# Designing a minibinder against endoribonuclease YbeY

The target is endoribonuclease YbeY from Pseudomonadota.

Target sequence: MAVAELEVDILANSQLWRGHEGLLSRALAAAAEVEGKFGTVSLLLGDDASVAELNQQFRGKSGPTNVLSFPPAAGSAEPGFLGDIALAAETIVEQANFQGKRFEIHAAHLVVHGFLHLIGYDHENPADADVMETRERVILASLGIEDPYA

Starting binder sequence: MISVEDHMKLVKKFFSEFDKLEDEKDKIKKTAEMMYLLYIFSKFNDEDKKKVIKLLKKMLKKSKFKLSRYLLKFFIRMSEFNYNKDKNVKYN

Here is the predicted structure of the unmutated complex.
């Protein structure tokens, strides 16, 4: 009997993430349930330095960004592997403080955002952005998290 | 530039030491050091990158520990992203 669920492989390289892993796993699980997409996700609960290295190496951009998503390469991925998500702790803390949000709430939104990228959403134009944002609101509402775009 | 053999010695030492760590703070520091190993990997030519990836996958096949296995899988995936010149990274 197969159980449809999301597996989350968590790696942490900042103490700022301590105690928040459970909410972030639940946010990913909620996203998987709402979107009907299951498998394995790798989540790097990173620091700004680690994300900055990834950002430079893969985007050619200096400094960190809050979230990066790495969909698996076509033809080279393990069956059922959905990809990697990396979060930058210090950047997310700063953004949460600026927006008057709790750190874990802002992080939960960003990890949902990263998951939607792994399964094929984008925001290259306003229509695609509206679709993606609508899915984010639905998923976050299922967690009791208020609309991040309000 | 260090050789493929010397790089693999550093990688094997890194993961061996990681598996022995008990303290979460030490594991966090060690994970940051992995990013430096990815930087070194990025400086190899394509032939040597291919050799390193092959050796990393062989090393993964032998790994028995759950946490270091996830970290090694992550290291391999980022190495493959680099080798394939993959531009499909997504951001906010």
């Amino acid at each position: 009997m197969a159980v449809a669920e999301l597996e989350v492989d968590i790696l942490a390289n900042s103490q700022l993430w301590r105690g928040h892993e459970g909410l972030l796993s639940r946010a990913l699980a909620a996203a998987a349930e709402v979107e009907g997409k299951f498998g394995t996700v790798s989540l790097l609960l990173g620091d700004d330095a680690s994300v900055a290295e990834l950002n430079q190496q893969f985007r050619g951009k200096s400094g960190p960004t809050n979230v990066l998503s790495f969909p698996p390469a076509a033809g080279s991925a393990e069956p059922g592997f959905l990809g990697d998500i990396a979060l930058a702790a210090e950047t997310i803390v700063e953004q949460a403080n600026f927006q008057g949000k709790r750190f874990e709430i802002h992080a939960a939104h960003l990890v949902v955002h990263g998951f939607l990228h792994l399964i094929g959403y984008d925001h290259e134009n306003p229509a695609d952005a509206d679709v993606m944002e609508t899915r984010e609101r639905v998923i976050l509402a299922s967690l009791g998290i208020e609309d991040p775009y309000a | 530039m260090i050789s493929v053999e010397d790089h693999m010695k550093l990688v094997k030492k890194f993961f061996s030491e990681f598996d022995k760590l008990e303290d979460e703070k030490d594991k966090i520091k060690k994970t940051a050091e992995m990013m430096y190993l990815l930087y070194i990997f990025s400086k190899f030519n394509d032939e040597d990158k291919k050799k390193v990836i092959k050796l990393l996958k062989k090393m993964l096949k032998k790994s028995k520990f759950k946490l270091s296995r996830y970290l090694l899988k992550f290291f391999i995936r980022m190495s493959e992203f680099n080798y394939n010149k993959d531009k499909n990274v997504k951001y906010n």

Every structure and outcome here comes from computational prediction, with nothing measured in an assay.

## Step 1

Q: The binder's Ala32, in helix 2, grazes target Asn13, while its Phe74, in helix 4, packs against target Leu11 and Asp84. What do Ala32Leu and Phe74Met do together?

A: The pair scores far below the starting design, which remains the baseline. Both new side chains only brush the target, and binder Leu71 and Met78 lose contact with target Leu11 and Leu54, respectively. Losing the ring may loosen this patch, though either replacement could be responsible.

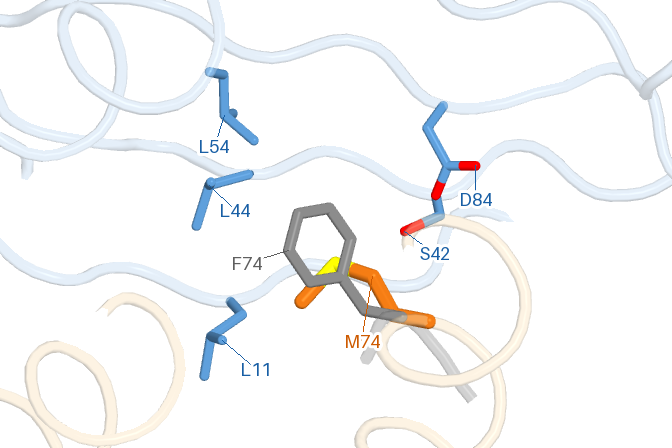
Phe74Met near target Leu11, Leu44 and Asp84, with the old side chain gray, the new one orange and target residues blue. These views use one predicted model apiece and draw its polar contacts as dashes; the text follows the consensus of the predictions, so the two can differ.

## Step 2

Q: Binder Tyr70, in helix 4, rests against target Asp9. How does Tyr70Arg fare?

A: It is predicted to bind more tightly and becomes the baseline. Arginine forms a salt bridge with target Asp9 and reaches Leu11. The charge pairing is a tempting explanation, but the gain may equally come from removing an ill-suited ring.

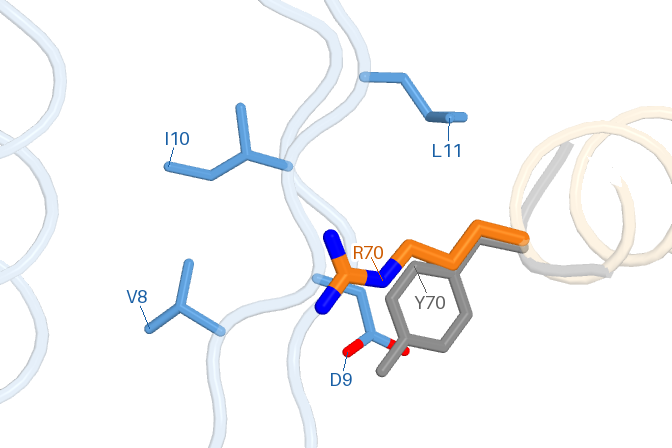
Tyr70Arg beside target Asp9, Ile10 and Leu11.

## Step 3

Q: Binder Met78, in helix 4, lies against target Leu54, Phe70 and Asp84, and Asn88, in the binder's terminal loop, skims target Ser69 and Pro71. What follows from Met78Glu with Asn88Thr?

A: Predicted affinity is far lower, so both are dropped. The model cannot place this variant reliably. A negative charge among hydrophobic residues and beside target Asp84 is probably costly, although Asn88Thr may contribute.

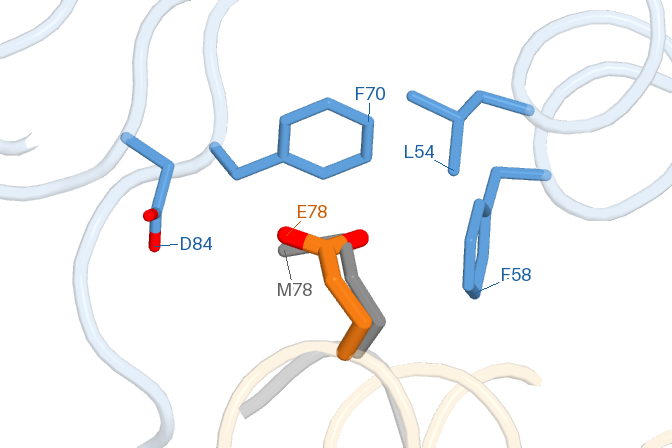
Met78Glu, laid onto the earlier design's pose, among target Leu54, Phe58, Phe70 and Asp84.

## Step 4

Q: With binder Met78 still against target Leu54, Phe70 and Asp84, what about Met78Ile?

A: This is expected to hurt, and methionine stays. Isoleucine touches target Leu54, Phe58 and Phe70 but misses Asp84. Hydrophobicity is apparently not enough: a shorter side chain, branched near the backbone, may be the wrong shape.

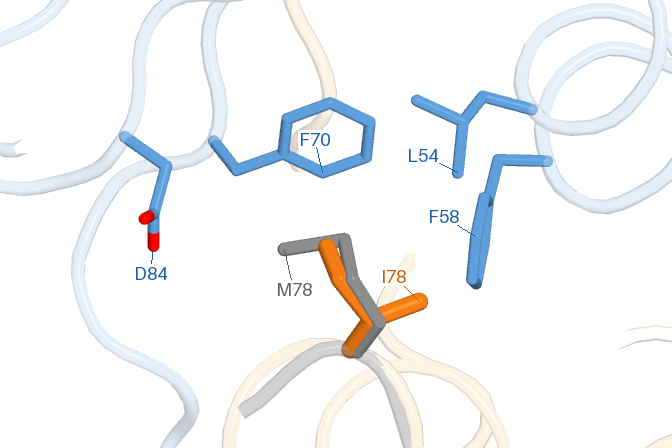
Met78Ile among target Leu54, Phe58, Phe70 and Asp84.

## Step 5

Q: Binder Met35, in helix 2, touches target Ser50. What is the effect of Met35Ala?

A: It scores level with the baseline and is not kept. Alanine still touches target Ser50, suggesting that the rest of the methionine adds little.

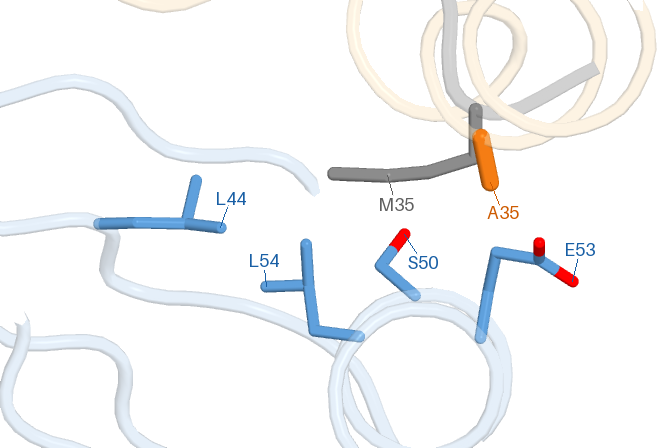
Met35Ala near target Ser50, Glu53 and Leu54.

## Step 6

Q: Binder Phe74 now covers target Leu11, Leu44 and Asp84. How does Phe74Leu compare?

A: The variant is predicted to bind much more weakly, so phenylalanine stays. Of those partners, leucine retains only Leu11. This patch on the target's strands seems to need a broad aromatic surface, which would also fit step 1.

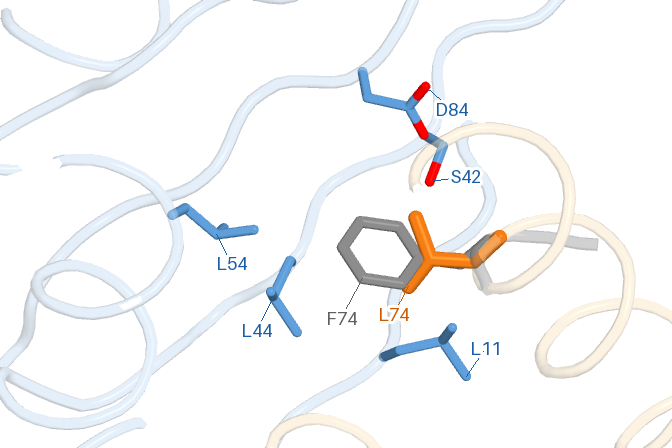
Phe74Leu facing target Leu11, Leu44 and Asp84.

## Step 7

Q: Binder Leu71, in helix 4, contacts target Leu11. Tyr91, in the binder's terminal loop, leans on target Arg59 and makes backbone hydrogen bonds to His117 and His123. What happens with Leu71Asp and Tyr91Asp?

A: The combination is computed to be unfavorable and is set aside. Binder Asp91 gains a salt bridge with target Arg59 but loses the bond to His123, and binder Asn92 trades its hydrogen bond to target His113 for one to Thr65. Binder Asp71 puts a charge against target Leu11. Either the altered loop or that mismatch could outweigh the salt bridge.

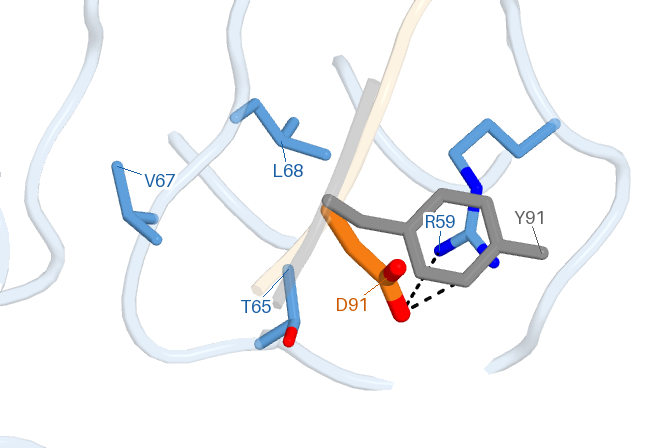
Tyr91Asp near target Arg59 and Thr65.

## Step 8

Q: Binder Tyr39, in helix 2, packs against target Glu53. Where does Tyr39Pro lead?

A: Predicted affinity is higher, making this the new baseline. Proline also touches target Glu53, so the contacts do not explain the gain. Proline often bends or ends a helix, and a local change of shape is one possibility.

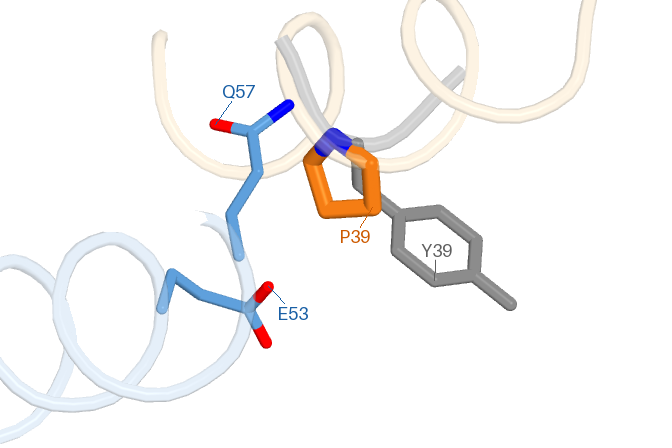
Tyr39Pro beside target Glu53 and Gln57.

## Step 9

Q: Binder Lys25, in helix 2, touches target Gln15 and makes a backbone hydrogen bond to it. What does reversing the charge with Lys25Glu do?

A: Predicted affinity barely moves, and lysine stays. Glutamate loses the hydrogen bond but forms a salt bridge with target Arg18. The two may offset each other, or this position may simply matter little.

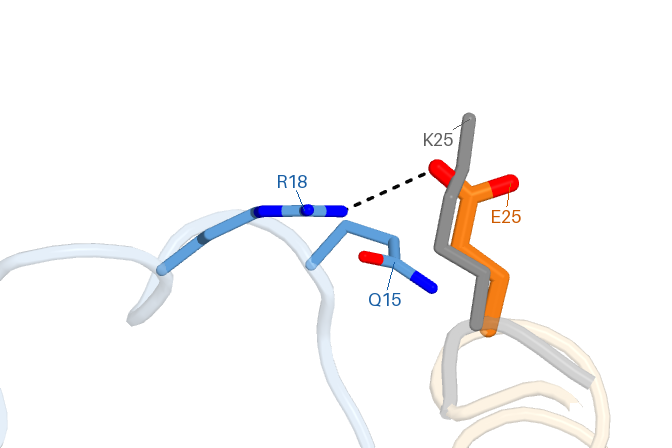
Lys25Glu near target Gln15 and Arg18.

## Step 10

Q: Binder Lys25 still meets target Gln15, and binder Asn82, in helix 4, rests on target Phe58. What if Lys25Glu is paired with Asn82Asp?

A: The pair scores about the same as the baseline, and neither is kept. Binder Asp82 stays on target Phe58 and hydrogen-bonds to Gln57, while binder Glu25 touches target Gln15 with no salt bridge this time. Both sites appear to tolerate an acid.

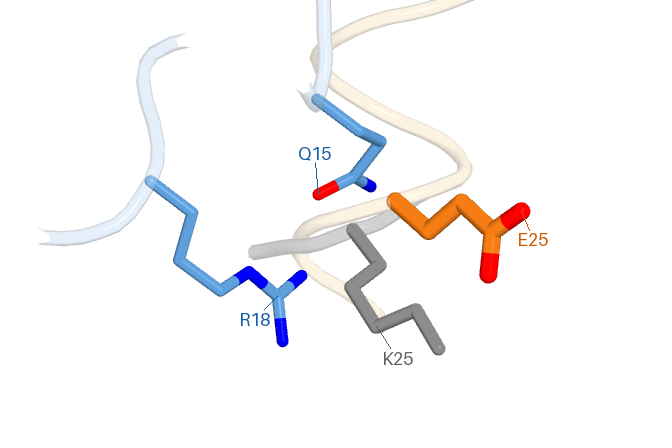
Lys25Glu, from the paired variant, near target Gln15 and Arg18.

## Step 11

Q: Binder Phe74 sits on target Leu11, Leu44 and Asp84. How does Phe74Trp fare?

A: It is expected neither to help nor to hurt, so the baseline stands. Tryptophan keeps target Leu11 and Leu44 and reaches Leu54, which binder Met78 gives up. Set beside the leucine variant, this suggests that a large ring is what counts, with nothing gained from extra size.

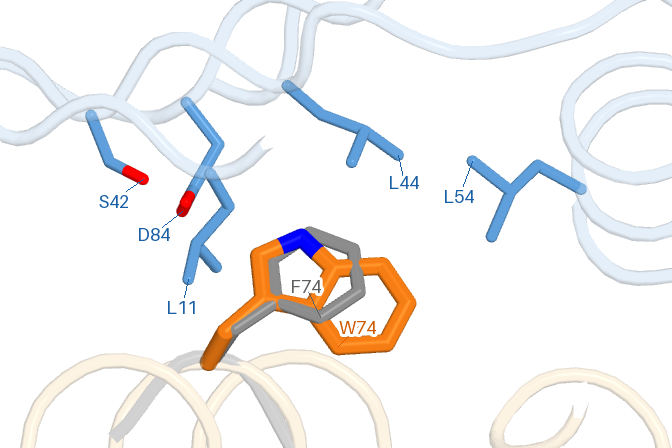
Phe74Trp facing target Leu11, Leu44 and Leu54.

## Step 12

Q: Binder Glu24, in helix 2, has no consistent partner, and binder Phe81, in helix 4, packs against target Phe58 and Phe70. What comes of Glu24Lys with Phe81Lys?

A: This design scores above the baseline, and both replacements are carried forward. Binder Lys24 forms a salt bridge with target Glu21. Binder Lys81 still lies against both target rings, presumably using its hydrocarbon stem, and adds a hydrogen bond to the backbone of target Pro71. Either or both could account for the gain.

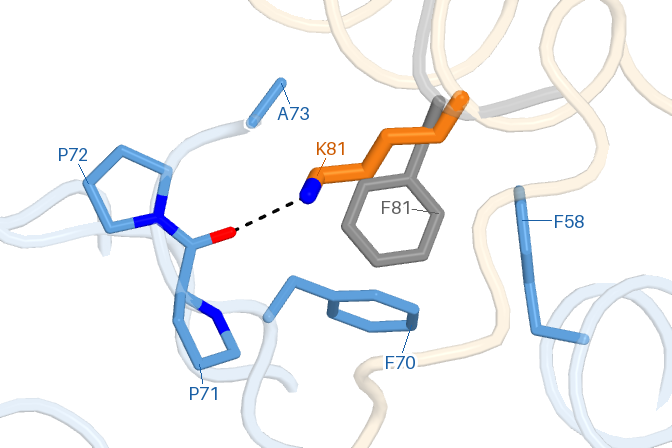
Phe81Lys beside target Phe58, Phe70 and Pro71.

## Step 13

Q: Binder Pro39 touches target Glu53. Lys90, in the binder's terminal loop, pairs backbones with target Ser69, rests on His117 and forms a salt bridge with Asp122. What do Pro39Leu and Lys90Asn do?

A: Together they are predicted to bind more weakly, and both are dropped. Binder Leu39 still meets target Glu53, and binder Asn90 keeps target Ser69 and His117 but loses the salt bridge. The cost could lie there or in giving up the proline.

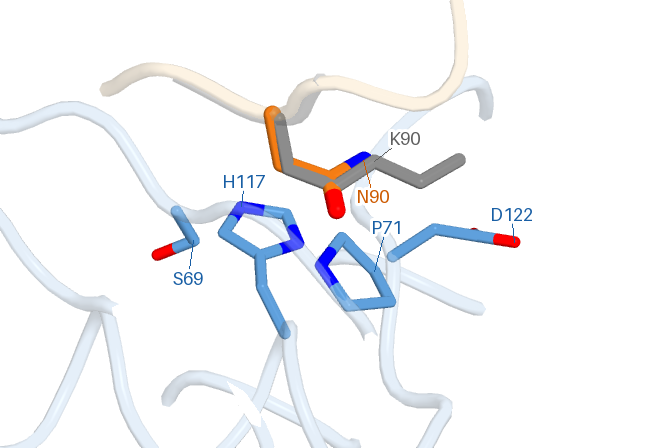
Lys90Asn near target Ser69, His117 and Asp122.

## Step 14

Q: Binder Arg70 packs against target Asp9 and Leu11, forming a salt bridge with Asp9 and a hydrogen bond to the Ile10 backbone. What is the effect of Arg70Val?

A: Predicted affinity is essentially unchanged, and arginine stays. Valine keeps the packing but neither polar interaction, which suggests that those bonds contribute little overall.

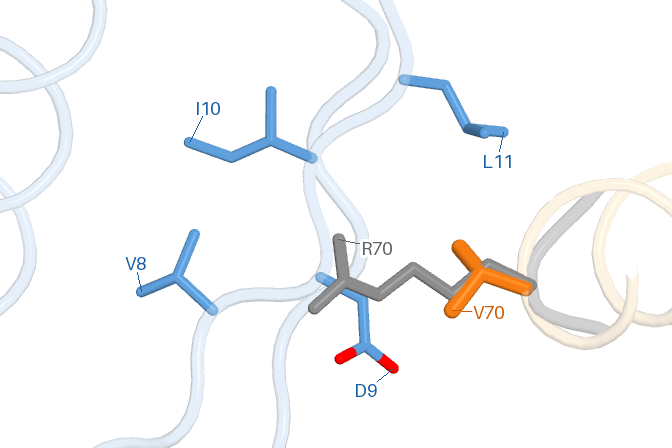
Arg70Val beside target Asp9, Ile10 and Leu11.

## Step 15

Q: Starting again from binder Arg70 and its contacts with target Asp9, Ile10 and Leu11, what about Arg70Lys?

A: The variant scores on a par with the baseline and is not adopted. Lysine preserves the salt bridge with target Asp9 but loses Ile10 and Leu11, so those contacts also look dispensable.

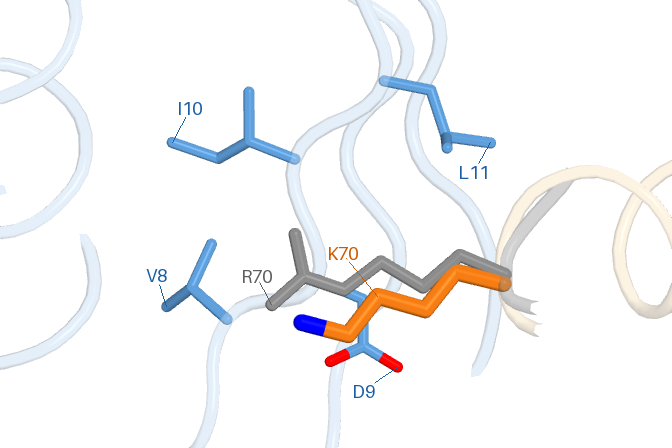
Arg70Lys beside target Asp9, Ile10 and Leu11.

## Step 16

Q: Binder Lys25 now hydrogen-bonds to target Gln15 and lies against the like-charged Arg18, while binder Arg70 spans target Asp9 to Leu11. What happens with Lys25Glu and Arg70Ala?

A: The pair is computed to be neutral, leaving the baseline in place. Binder Glu25 forms a salt bridge with target Arg18, and binder Ala70 touches only target Asp9. The effects could cancel, but given the valine and lysine results, step 2 may have owed more to losing tyrosine than to gaining arginine.

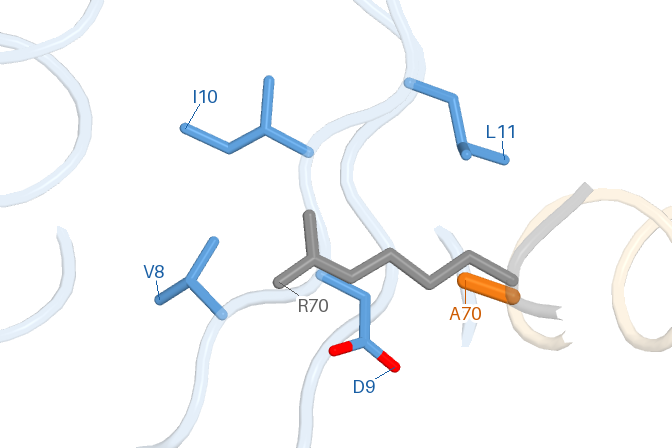
Arg70Ala beside target Asp9, Ile10 and Leu11.

## Step 17

Q: Binder Met78 now contacts target Leu54, Phe58, Phe70 and Asp84. How does Met78Gln compare?

A: It is predicted to bind about as tightly, and methionine stays. Glutamine retains only target Leu54, so the contacts do not explain the tolerance. Like methionine, and unlike isoleucine or glutamate, it is both flexible and uncharged, which may be what this site needs.

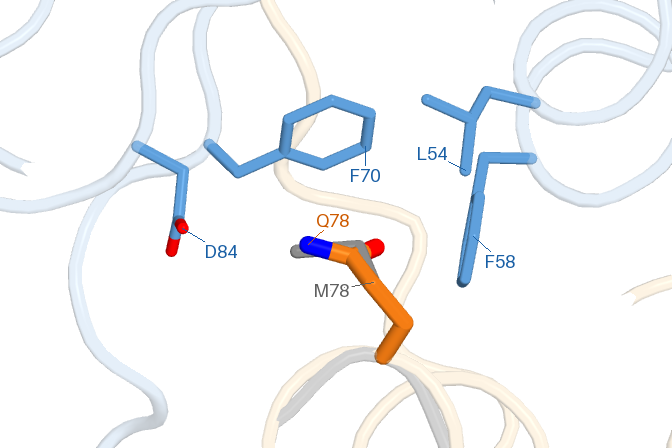
Met78Gln among target Leu54, Phe58, Phe70 and Asp84.

## Step 18

Q: Binder Leu71 packs against target Leu11. What does Leu71Ala do?

A: It scores below the baseline and is discarded. Alanine still touches target Leu11, but binder Leu38 and Ser42 lose contact with target Leu54 and Gln57, respectively. Leucine's hydrophobic bulk may help seat the helices, a reading consistent with step 7.

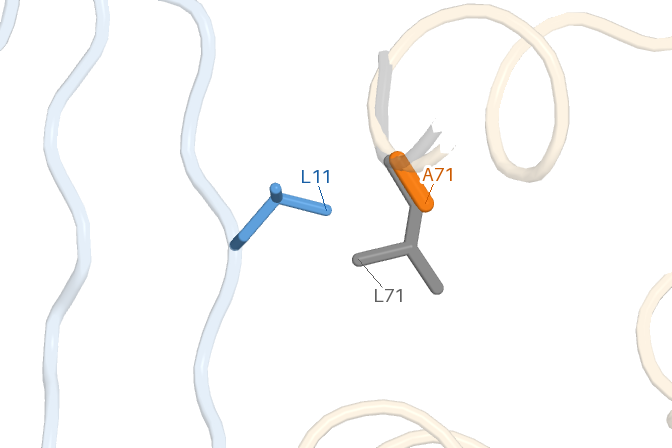
Leu71Ala beside target Leu11.

## The final design

The best design, from step 12, carries Glu24Lys, Tyr39Pro, Tyr70Arg and Phe81Lys. It scores far above the start, and its interface is predicted with confidence.

Final binder sequence: MISVEDHMKLVKKFFSEFDKLEDKKDKIKKTAEMMYLLPIFSKFNDEDKKKVIKLLKKMLKKSKFKLSRRLLKFFIRMSEKNYNKDKNVKYN

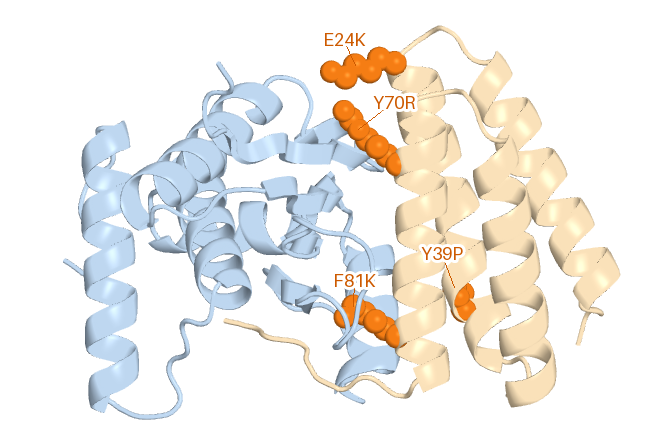
The final complex, with the target pale blue, the binder pale orange and side chains that differ from the start as orange spheres.

## What this target wants from a binder

The predictions put most weight on the binder's helix 4. They favor an aromatic residue at 74 over target Leu11 and Leu44, leucine at 71 against target Leu11, and a flexible, uncharged side chain at 78 near target Leu54. They disfavor leucine at 74, alanine at 71 and isoleucine at 78. Methionine at 74 and acids at 71 or 78 also look worth avoiding, though each appeared only in a pair.

Elsewhere on the binder, the predictions favor proline over tyrosine at 39, and lysines at 24 and 81 as a pair. Position 70 prefers arginine to tyrosine but also accepts valine or lysine. Positions 25, 35 and 82 appear tolerant, and a new salt bridge does not guarantee higher predicted affinity.

The binder's terminal loop, from Val89 to Asn92, runs along target Arg59, Ser69, His113 and His117. Both paired variants that altered Lys90 or Tyr91 score below their baselines, so the predictions tentatively favor keeping these residues. Binder Ile28, on the target's loop around Asn13, and Arg77, paired with target Asp84, also make extensive contact, but their importance is untested.